# Shaping a minibinder against a NUDIX domain protein

The target is a NUDIX domain protein from Rhodobacterales, and the sequence here may cover only one domain of it.

Target sequence: MNNSEDKAHRQQQAAALCLKHRKGKLSVLMITSRKTKRWILPKGWLEEDKTEAEVALMEAWEEAGVIADPTSPALIGSYHYVKRLRGAQEVPLEVNVYRIAPCTLAKRYPEKKQRQRKWVSLKKAAKMVDEQSLKRLLLAQIESDEGNAGN

The binder is a 76-residue minibinder that faces the target with two helices joined by a loop.

Starting design: QQTREDAQEEAEIAALRALFREFFRRQAERAQSSGGGLSPEEQDQQLREYEQLKEARNERRARRARRREAREREQQ

Structure prediction before any mutation:
Amino acid sequence: MNNSEDKAHRQQQAAALCLKHRKGKLSVLMITSRKTKRWILPKGWLEEDKTEAEVALMEAWEEAGVIADPTSPALIGSYHYVKRLRGAQEVPLEVNVYRIAPCTLAKRYPEKKQRQRKWVSLKKAAKMVDEQSLKRLLLAQIESDEGNAGN
Amino acid sequence: QQTREDAQEEAEIAALRALFREFFRRQAERAQSSGGGLSPEEQDQQLREYEQLKEARNERRARRARRREAREREQQ
């Protein structure tokens, strides 16, 4: 087994940007990380038996109880962050982000007891996350929605 | 032999993806008609089926890798 190929594969994640409209505004589903309780998008590592879109959807189900049609995820961009591994080693990660809409939330789901979930406005979500590239991606969704609102 | 093993690998991946898509299709269909998604028992059964197939594929891959390594050592 080649460890360098395994590490390269683990440098890639997929995330779910689950959206709904509420009173004319887009909201995004945010969850807490398990250890540090930071607000993040649902996300996970790529797997050989799933596409990136399928990873995003599975993680949205497991971590947040998201129910959506399996064909609905659509790639909208990416963001980057640095993950600290055991021994203080830091690894840069790319996270491809898939929009998931429409969706509903289940009341029971695998990680309900481990995480909080919350619908928040895209503007508030951008203030809640640490990564500048993720902030820009979230704010860009506002501009797309406003462009469609005129007609 | 090599082509047959590659075809088996592709079929297993396709089966895993089909089970994955069916799980979410059924969840979405159930939520639309009744608002709740699949029951916990139904979720557990479908995900168990997925995990069992994934484990079987992982064991096959491990055996294939060991045989390949043994052949390579004999050719050294």

The site centres on a target helix bearing Glu54, Leu57, Met58, Trp61 and Glu62. Around it lie three target loop segments: the charged run from Glu47 to Lys50, the stretch from Val66 to Pro70, and the stretch from Pro102 to Pro110.

All structures and outcomes here are computed by a prediction model, so they may not reflect real binding. Each trial mutates the binder and is compared with the parent sequence, the best design up to that point.

## Helix 1 and the surface around target Trp61

Trial 1. On helix 1, Arg25 packs against target Pro70, while Ala28 grazes target Ile67, Ala68 and Asp69. Would Arg25 to Tyr with Ala28 to Asp be predicted to mature affinity?

Result: No, predicted affinity erodes sharply, and the parent sequence stays. The model cannot place this variant with confidence, so there are no new contacts to read. A carboxylate beside target Asp69 may be repelled, but either mutation could be responsible.

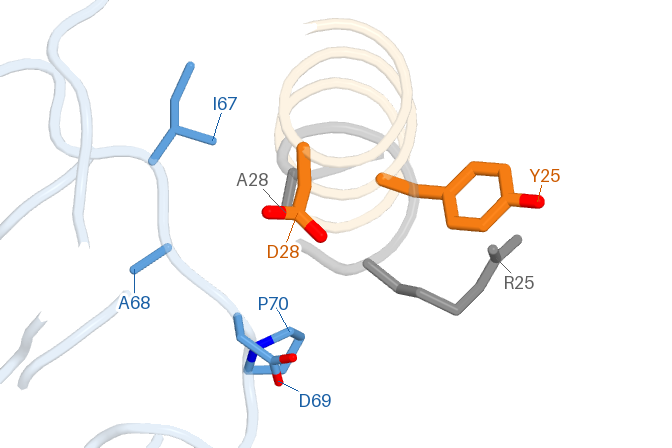
Arg25 to Tyr and Ala28 to Asp near target Ile67, Ala68, Asp69 and Pro70, with old side chains in gray, new ones in orange and target residues in blue. In every panel, a dashed line is a polar contact in that particular model; a bond that most other predictions lack is treated as absent in the text.

Trial 2. Ala31, further along helix 1, only brushes target Ile67 and Thr104. Is Ala31 to Phe expected to hurt binding?

Result: No, it helps predicted binding greatly and is carried forward. Phe31 packs against target Ile67, probably covering nonpolar surface that alanine is too short to reach. The binder also shifts: Gln43 hydrogen-bonds to the backbone of target Arg108, and Asp44 forms a salt bridge with its side chain, while Phe20 and Arg25 lose some packing. Part of the gain may come from this repositioning.

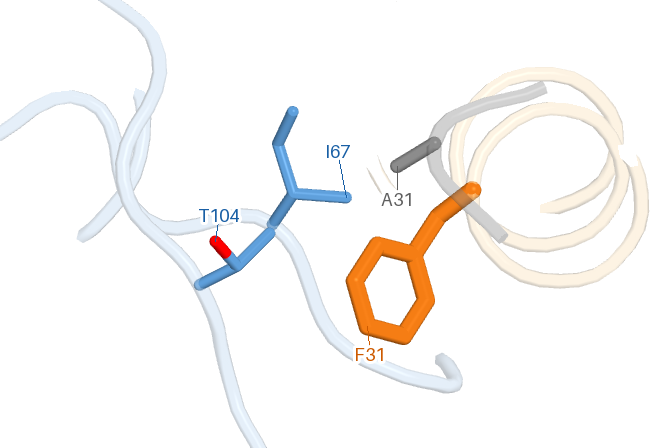
Ala31 to Phe beside target Ile67 and Thr104.

Trial 3. Phe24 on helix 1 lies against target Leu57, Met58 and Trp61. Tyr50 on helix 2 packs against target Trp61, Glu62 and Pro110 and hydrogen-bonds to that glutamate. Does Phe24 to Trp with Tyr50 to Met compromise modelled binding?

Result: Yes, modelled binding is badly compromised, and the pair is dropped. Trp24 keeps the old contacts and adds target Pro70, but Met50 retains only target Trp61. Losing tyrosine's ring and hydroxyl is a plausible cause, although the bulkier tryptophan may share the blame.

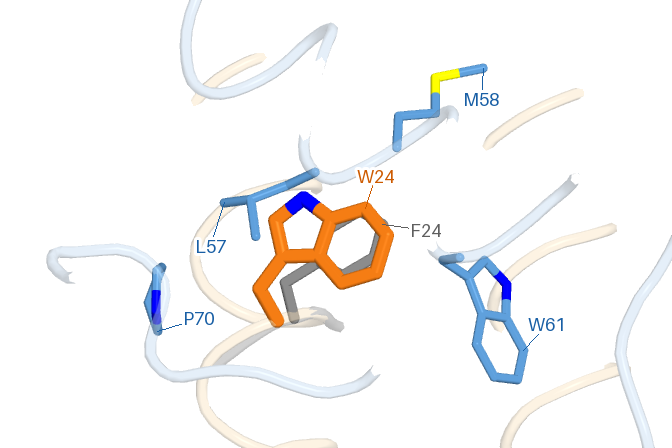
Phe24 to Trp among target Leu57, Met58, Trp61 and Pro70.

Trial 4. Gln27 on helix 1 rests on target Trp61 and Ile67, and Gly37 in the loop makes no lasting contact. Is predicted binding gained or reduced with Gln27 to Met and Gly37 to Asp?

Result: Predicted binding is gained, and both mutations join the parent sequence. Met27 touches the same two residues, and Asp37 stays clear of the target. A nonpolar side chain probably suits this oily patch better than an amide does, though the trial does not separate the two mutations.

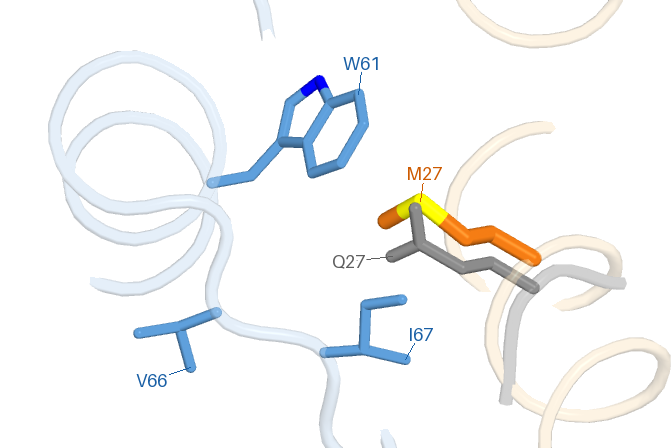
Gln27 to Met near target Trp61, Val66 and Ile67.

Trial 5. Met27 now sits against target Trp61 and Ile67, and Gln46 on helix 2 skims that tryptophan. With Met27 to Trp and Gln46 to Gly, is the variant predicted to be a stronger binder than the parent sequence, or a weaker one?

Result: Neither; it is predicted to bind about equivalently and is not kept. Trp27 has the same partners as methionine, and Gly46 has none. Position 27 seems to have room for a large ring, with no evident benefit in this pairing.

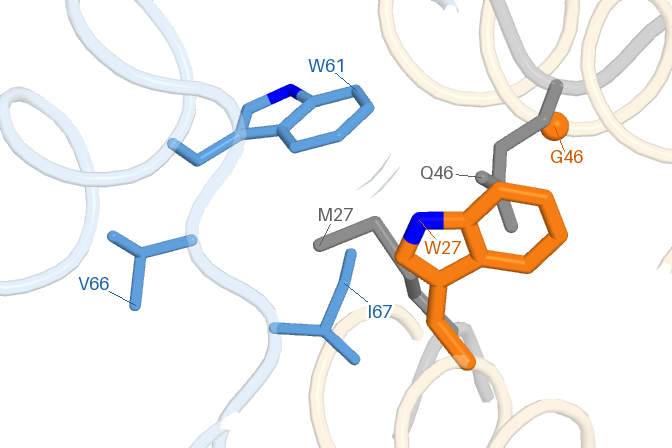
Met27 to Trp and Gln46 to Gly near target Trp61, Val66 and Ile67.

Trial 6. Phe23 on helix 1 packs against target Trp61, and Glu51 on helix 2 lightly touches target Pro110. Does computed binding survive Phe23 to Met with Glu51 to Met intact?

Result: No, computed binding weakens, so the parent sequence stands. Met23 meets target Met58 instead of Trp61, and Met51 has no stable contact. The lost packing between aromatic rings is the likelier cause, though the second mutation cannot be excluded.

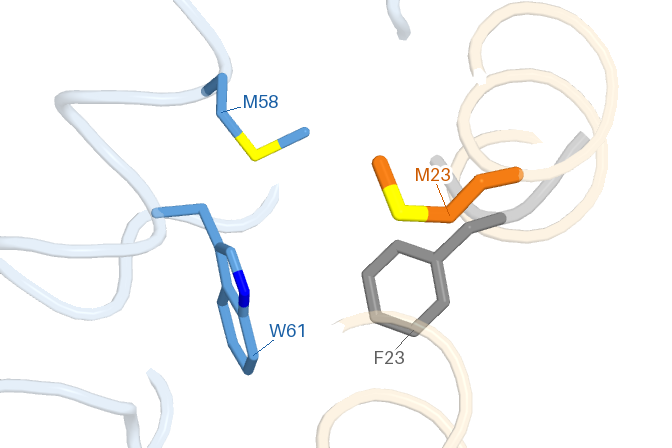
Phe23 to Met beside target Met58 and Trp61.

## Helix 2, from target Glu62 to Pro110

Trial 7. Phe20 on helix 1 leans on target Lys50. Tyr50 still contacts target Trp61, Glu62 and Pro110, with its hydrogen bond to the glutamate. Would Phe20 to Tyr with Tyr50 to Phe count as affinity-maturing in the model?

Result: No, predicted affinity stays about flat, and neither is kept. Phe50 preserves the packing and adds target Met58, but lacks the hydroxyl for a hydrogen bond. Tyr20 packs against target Asp49, Lys50 and Met58 and hydrogen-bonds to that lysine. A gain at one position may offset a loss at the other.

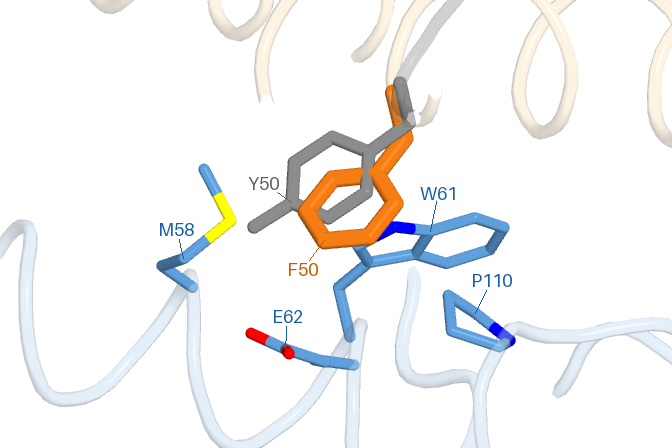
Tyr50 to Phe among target Met58, Trp61, Glu62 and Pro110.

Trial 8. On helix 2, Pro40 just reaches target Arg108, and Glu51 grazes target Pro110. Is Pro40 to Leu with Glu51 to Arg expected to hurt binding?

Result: No, the predicted effect is essentially neutral, and the parent sequence is unchanged. Leu40 packs against target Lys107 and Arg108, while Arg51 remains marginal. Packing on such flexible, charged side chains may be worth little.

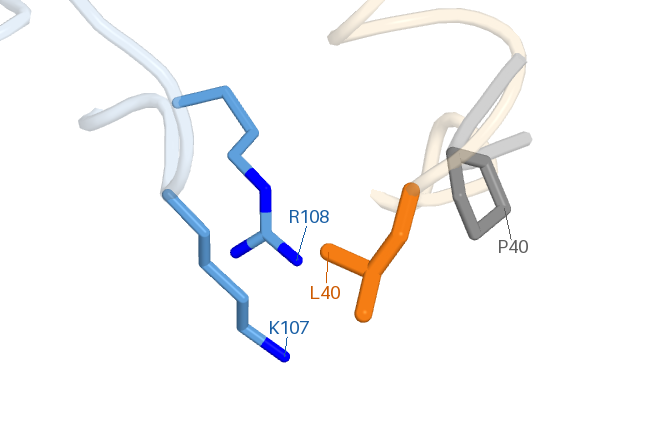
Pro40 to Leu beside target Lys107 and Arg108.

Trial 9. Asp44 on helix 2 packs against target Arg108 and forms a salt bridge with it. Does Asp44 to Phe compromise predicted binding?

Result: No, predicted binding is about intact, though the mutation is not adopted. Phe44 only brushes the arginine, and some helix 1 contacts rearrange. The salt bridge appears dispensable, perhaps because water competes for charges at the edge of an interface.

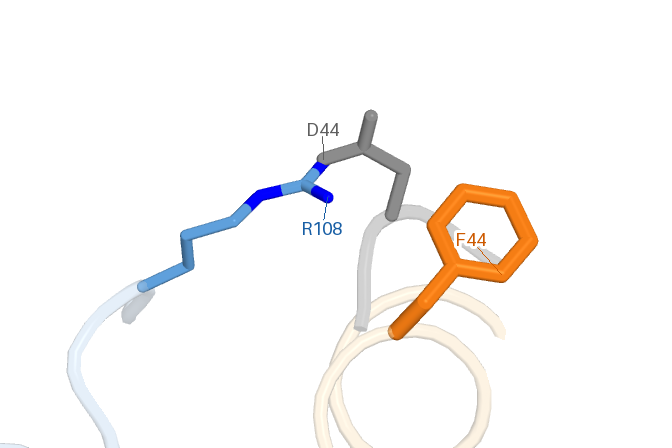
Asp44 to Phe beside target Arg108.

Trial 10. Glu51 and Lys54, both on helix 2, make glancing contact with target Pro110 and Glu62 respectively. Is modelled binding gained or reduced with Glu51 to Lys and Lys54 to Ile?

Result: Modelled binding is gained, and both are carried forward. Lys51 has no consistent contact, and Ile54 still only skims target Glu62. On helix 1, Leu16 and Phe20 gain packing on target Asp49, and Phe20 on target Met58, while Arg21 loses its salt bridge to target Glu54 and Phe24 leaves target Trp61. The mutated residues' own contacts do not explain the gain, which may come from how the helices settle.

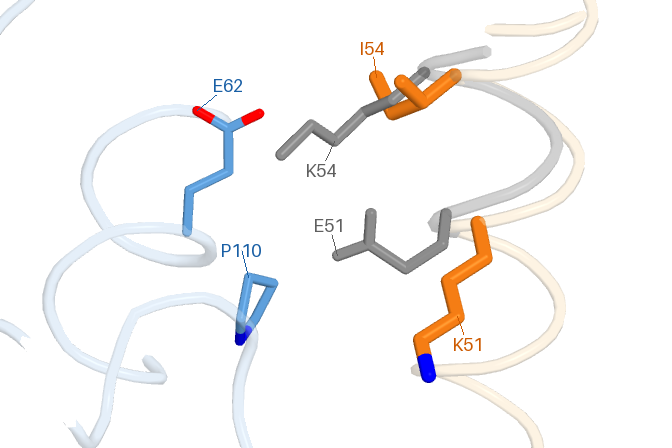
Glu51 to Lys and Lys54 to Ile near target Glu62 and Pro110.

Trial 11. Tyr50 now packs against target Met58, Trp61, Glu62 and Pro110, and keeps its hydrogen bond to the glutamate. With Tyr50 to Phe alone, is the variant predicted to be stronger than the parent sequence, or weaker?

Result: It is predicted to be a much weaker binder and is set aside. Phe50 keeps the same packing partners but loses the hydrogen bond, which suggests that the hydroxyl matters here. In trial 7, Tyr20 or the different parent sequence may have masked that cost.

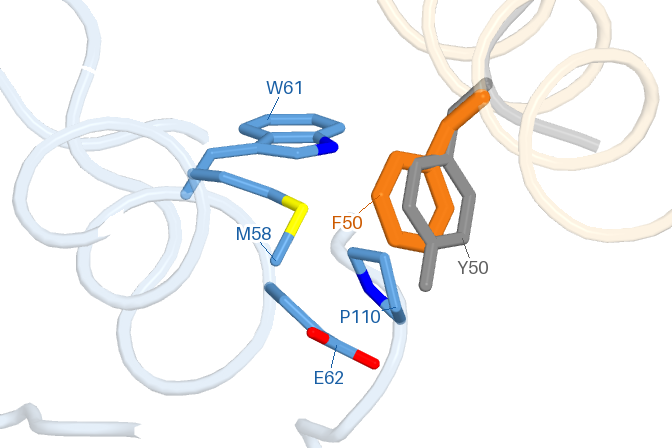
Tyr50 to Phe among target Met58, Trp61, Glu62 and Pro110.

## The centre of the interface and its charged edge

Trial 12. Phe23 lies against target Met58 and Trp61, and Leu38 in the loop rests on target Ile67. Does predicted binding survive Phe23 to Leu with Leu38 to Ile intact?

Result: No, predicted binding weakens greatly, and both are discarded. Neither new side chain holds a contact with the target, and Leu16 and Phe20 lose packing on the target's charged loop. Both mutations preserve nonpolar character, so reach and shape are the likely problem. As in trial 6, losing the ring at 23 accompanies a decline, but its share is not isolated.

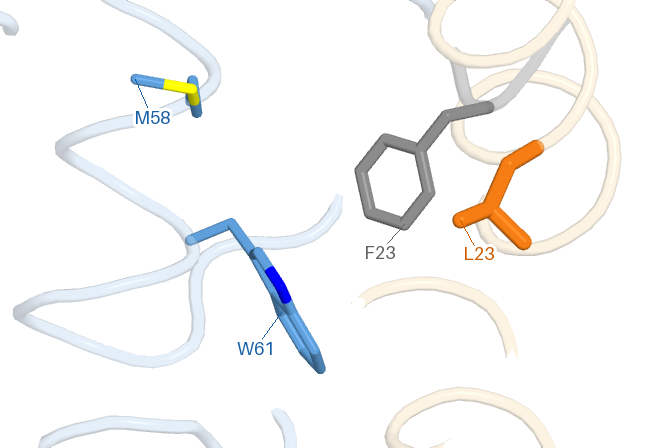
Phe23 to Leu beside target Met58 and Trp61.

Trial 13. Arg60, further along helix 2, has no lasting contact with the target. Would Arg60 to Phe be predicted to mature affinity?

Result: No, predicted affinity stays about flat, and the parent sequence remains. Phe60 only grazes target Glu48, an acidic residue that probably offers a ring little to pack against.

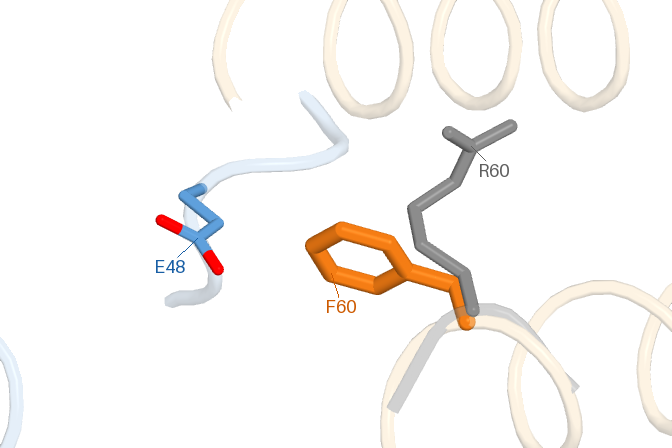
Arg60 to Phe near target Glu48.

Trial 14. Neither Arg21 on helix 1 nor Arg60 on helix 2 holds a stable target contact. Is Arg21 to Ala with Arg60 to Phe expected to hurt binding?

Result: No, the pair is essentially neutral in the model and is not retained. Ala21 brushes target Glu54, and Phe60 brushes target Glu48. Given trial 13, Arg21 seems to contribute little in this parent sequence.

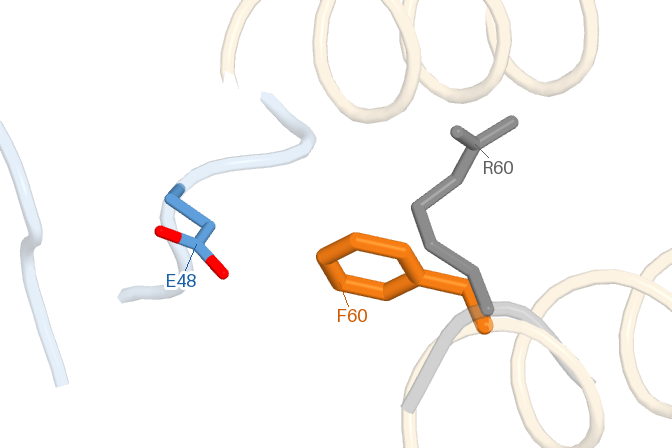
Arg60 to Phe near target Glu48.

Trial 15. Tyr50 packs against target Met58, Trp61, Glu62 and Pro110 and hydrogen-bonds to the glutamate. Arg57, also on helix 2, sits near the like charge of target Lys50. Does Tyr50 to Phe with Arg57 to Glu compromise computed binding?

Result: Yes, computed binding is severely compromised, and the pair is dropped. The model finds no reliable placement for the binder. Phe50 is already costly alone, so this trial cannot show what Glu57 does.

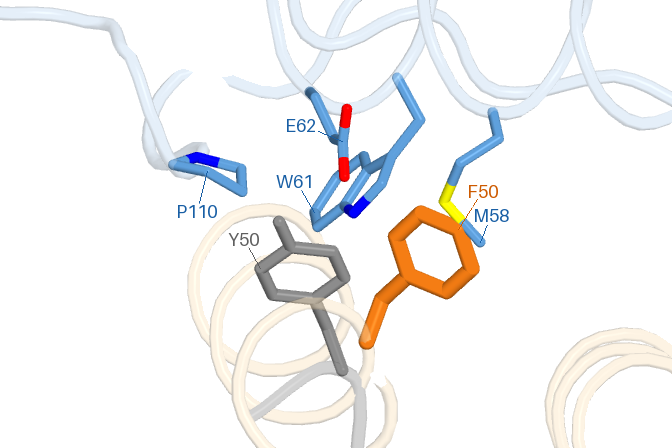
Tyr50 to Phe, with the variant laid onto the earlier design's pose, among target Met58, Trp61, Glu62 and Pro110.

Trial 16. Arg57 again starts close to the positive charge of target Lys50. Is predicted binding gained or reduced with Arg57 to Glu alone?

Result: Predicted binding is greatly reduced, and the parent sequence stays. Again no dependable binding arrangement emerges. A glutamate could pair with target Lys50, but that lysine's loop also carries Glu47, Glu48 and Asp49. Repulsion from these acids may outweigh any attraction.

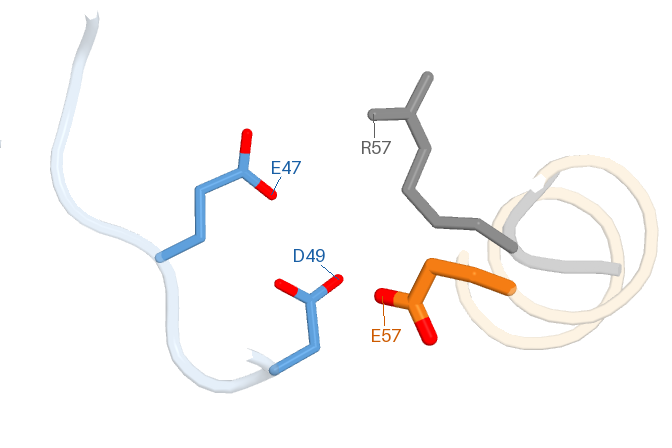
Arg57 to Glu, with the variant laid onto the earlier design's pose, near target Glu47 and Asp49.

## The whole interface

The best design comes from trial 10 and carries Gln27 to Met, Ala31 to Phe, Gly37 to Asp, Glu51 to Lys and Lys54 to Ile. It is predicted to bind far better than the starting design, and the model is confident in its interface.

Final design: QQTREDAQEEAEIAALRALFREFFRRMAERFQSSGGDLSPEEQDQQLREYKQLIEARNERRARRARRREAREREQQ

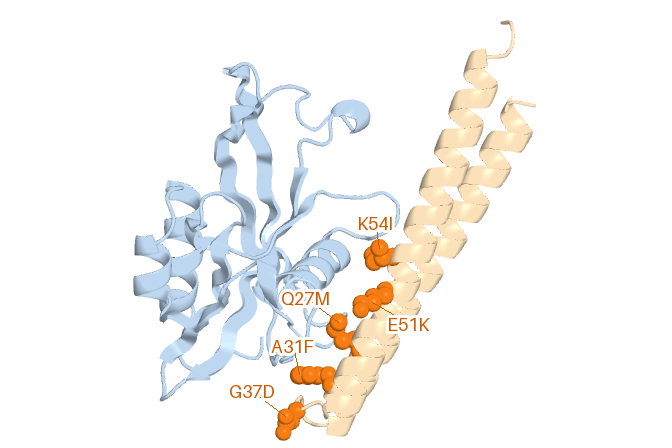
The whole final complex, with the target in pale blue, the binder in pale orange and side chains that differ from the start as orange spheres.

The predictions favor a broad nonpolar face on helix 1. Phe20, Phe23, Phe24 and Met27 together cover target Leu57, Met58 and Trp61, with an aromatic ring apparently preferred at 23 and methionine or tryptophan accepted at 27. Phe31 brings the clearest single gain, and in the final design it reaches target Ile67, Ala68, Pro102 and Cys103. Leu38 also rests on target Ile67.

On helix 2, the predictions favor tyrosine at 50, with its ring against target Met58, Trp61 and Pro110 and its hydroxyl bonded to target Glu62. They also favor Lys51 and Ile54 as a pair, for reasons that remain unclear, and arginine over glutamate at 57. Positions 21, 40, 44 and 60 appear tolerant of the mutations tried.

The predictions argue against removing the hydroxyl at 50 or placing an acid at 57, beside the target's acidic loop. Less certainly, because these mutations come only in pairs, they discourage aliphatic replacements for Phe23, isoleucine at 38, and tyrosine at 25 with aspartate at 28.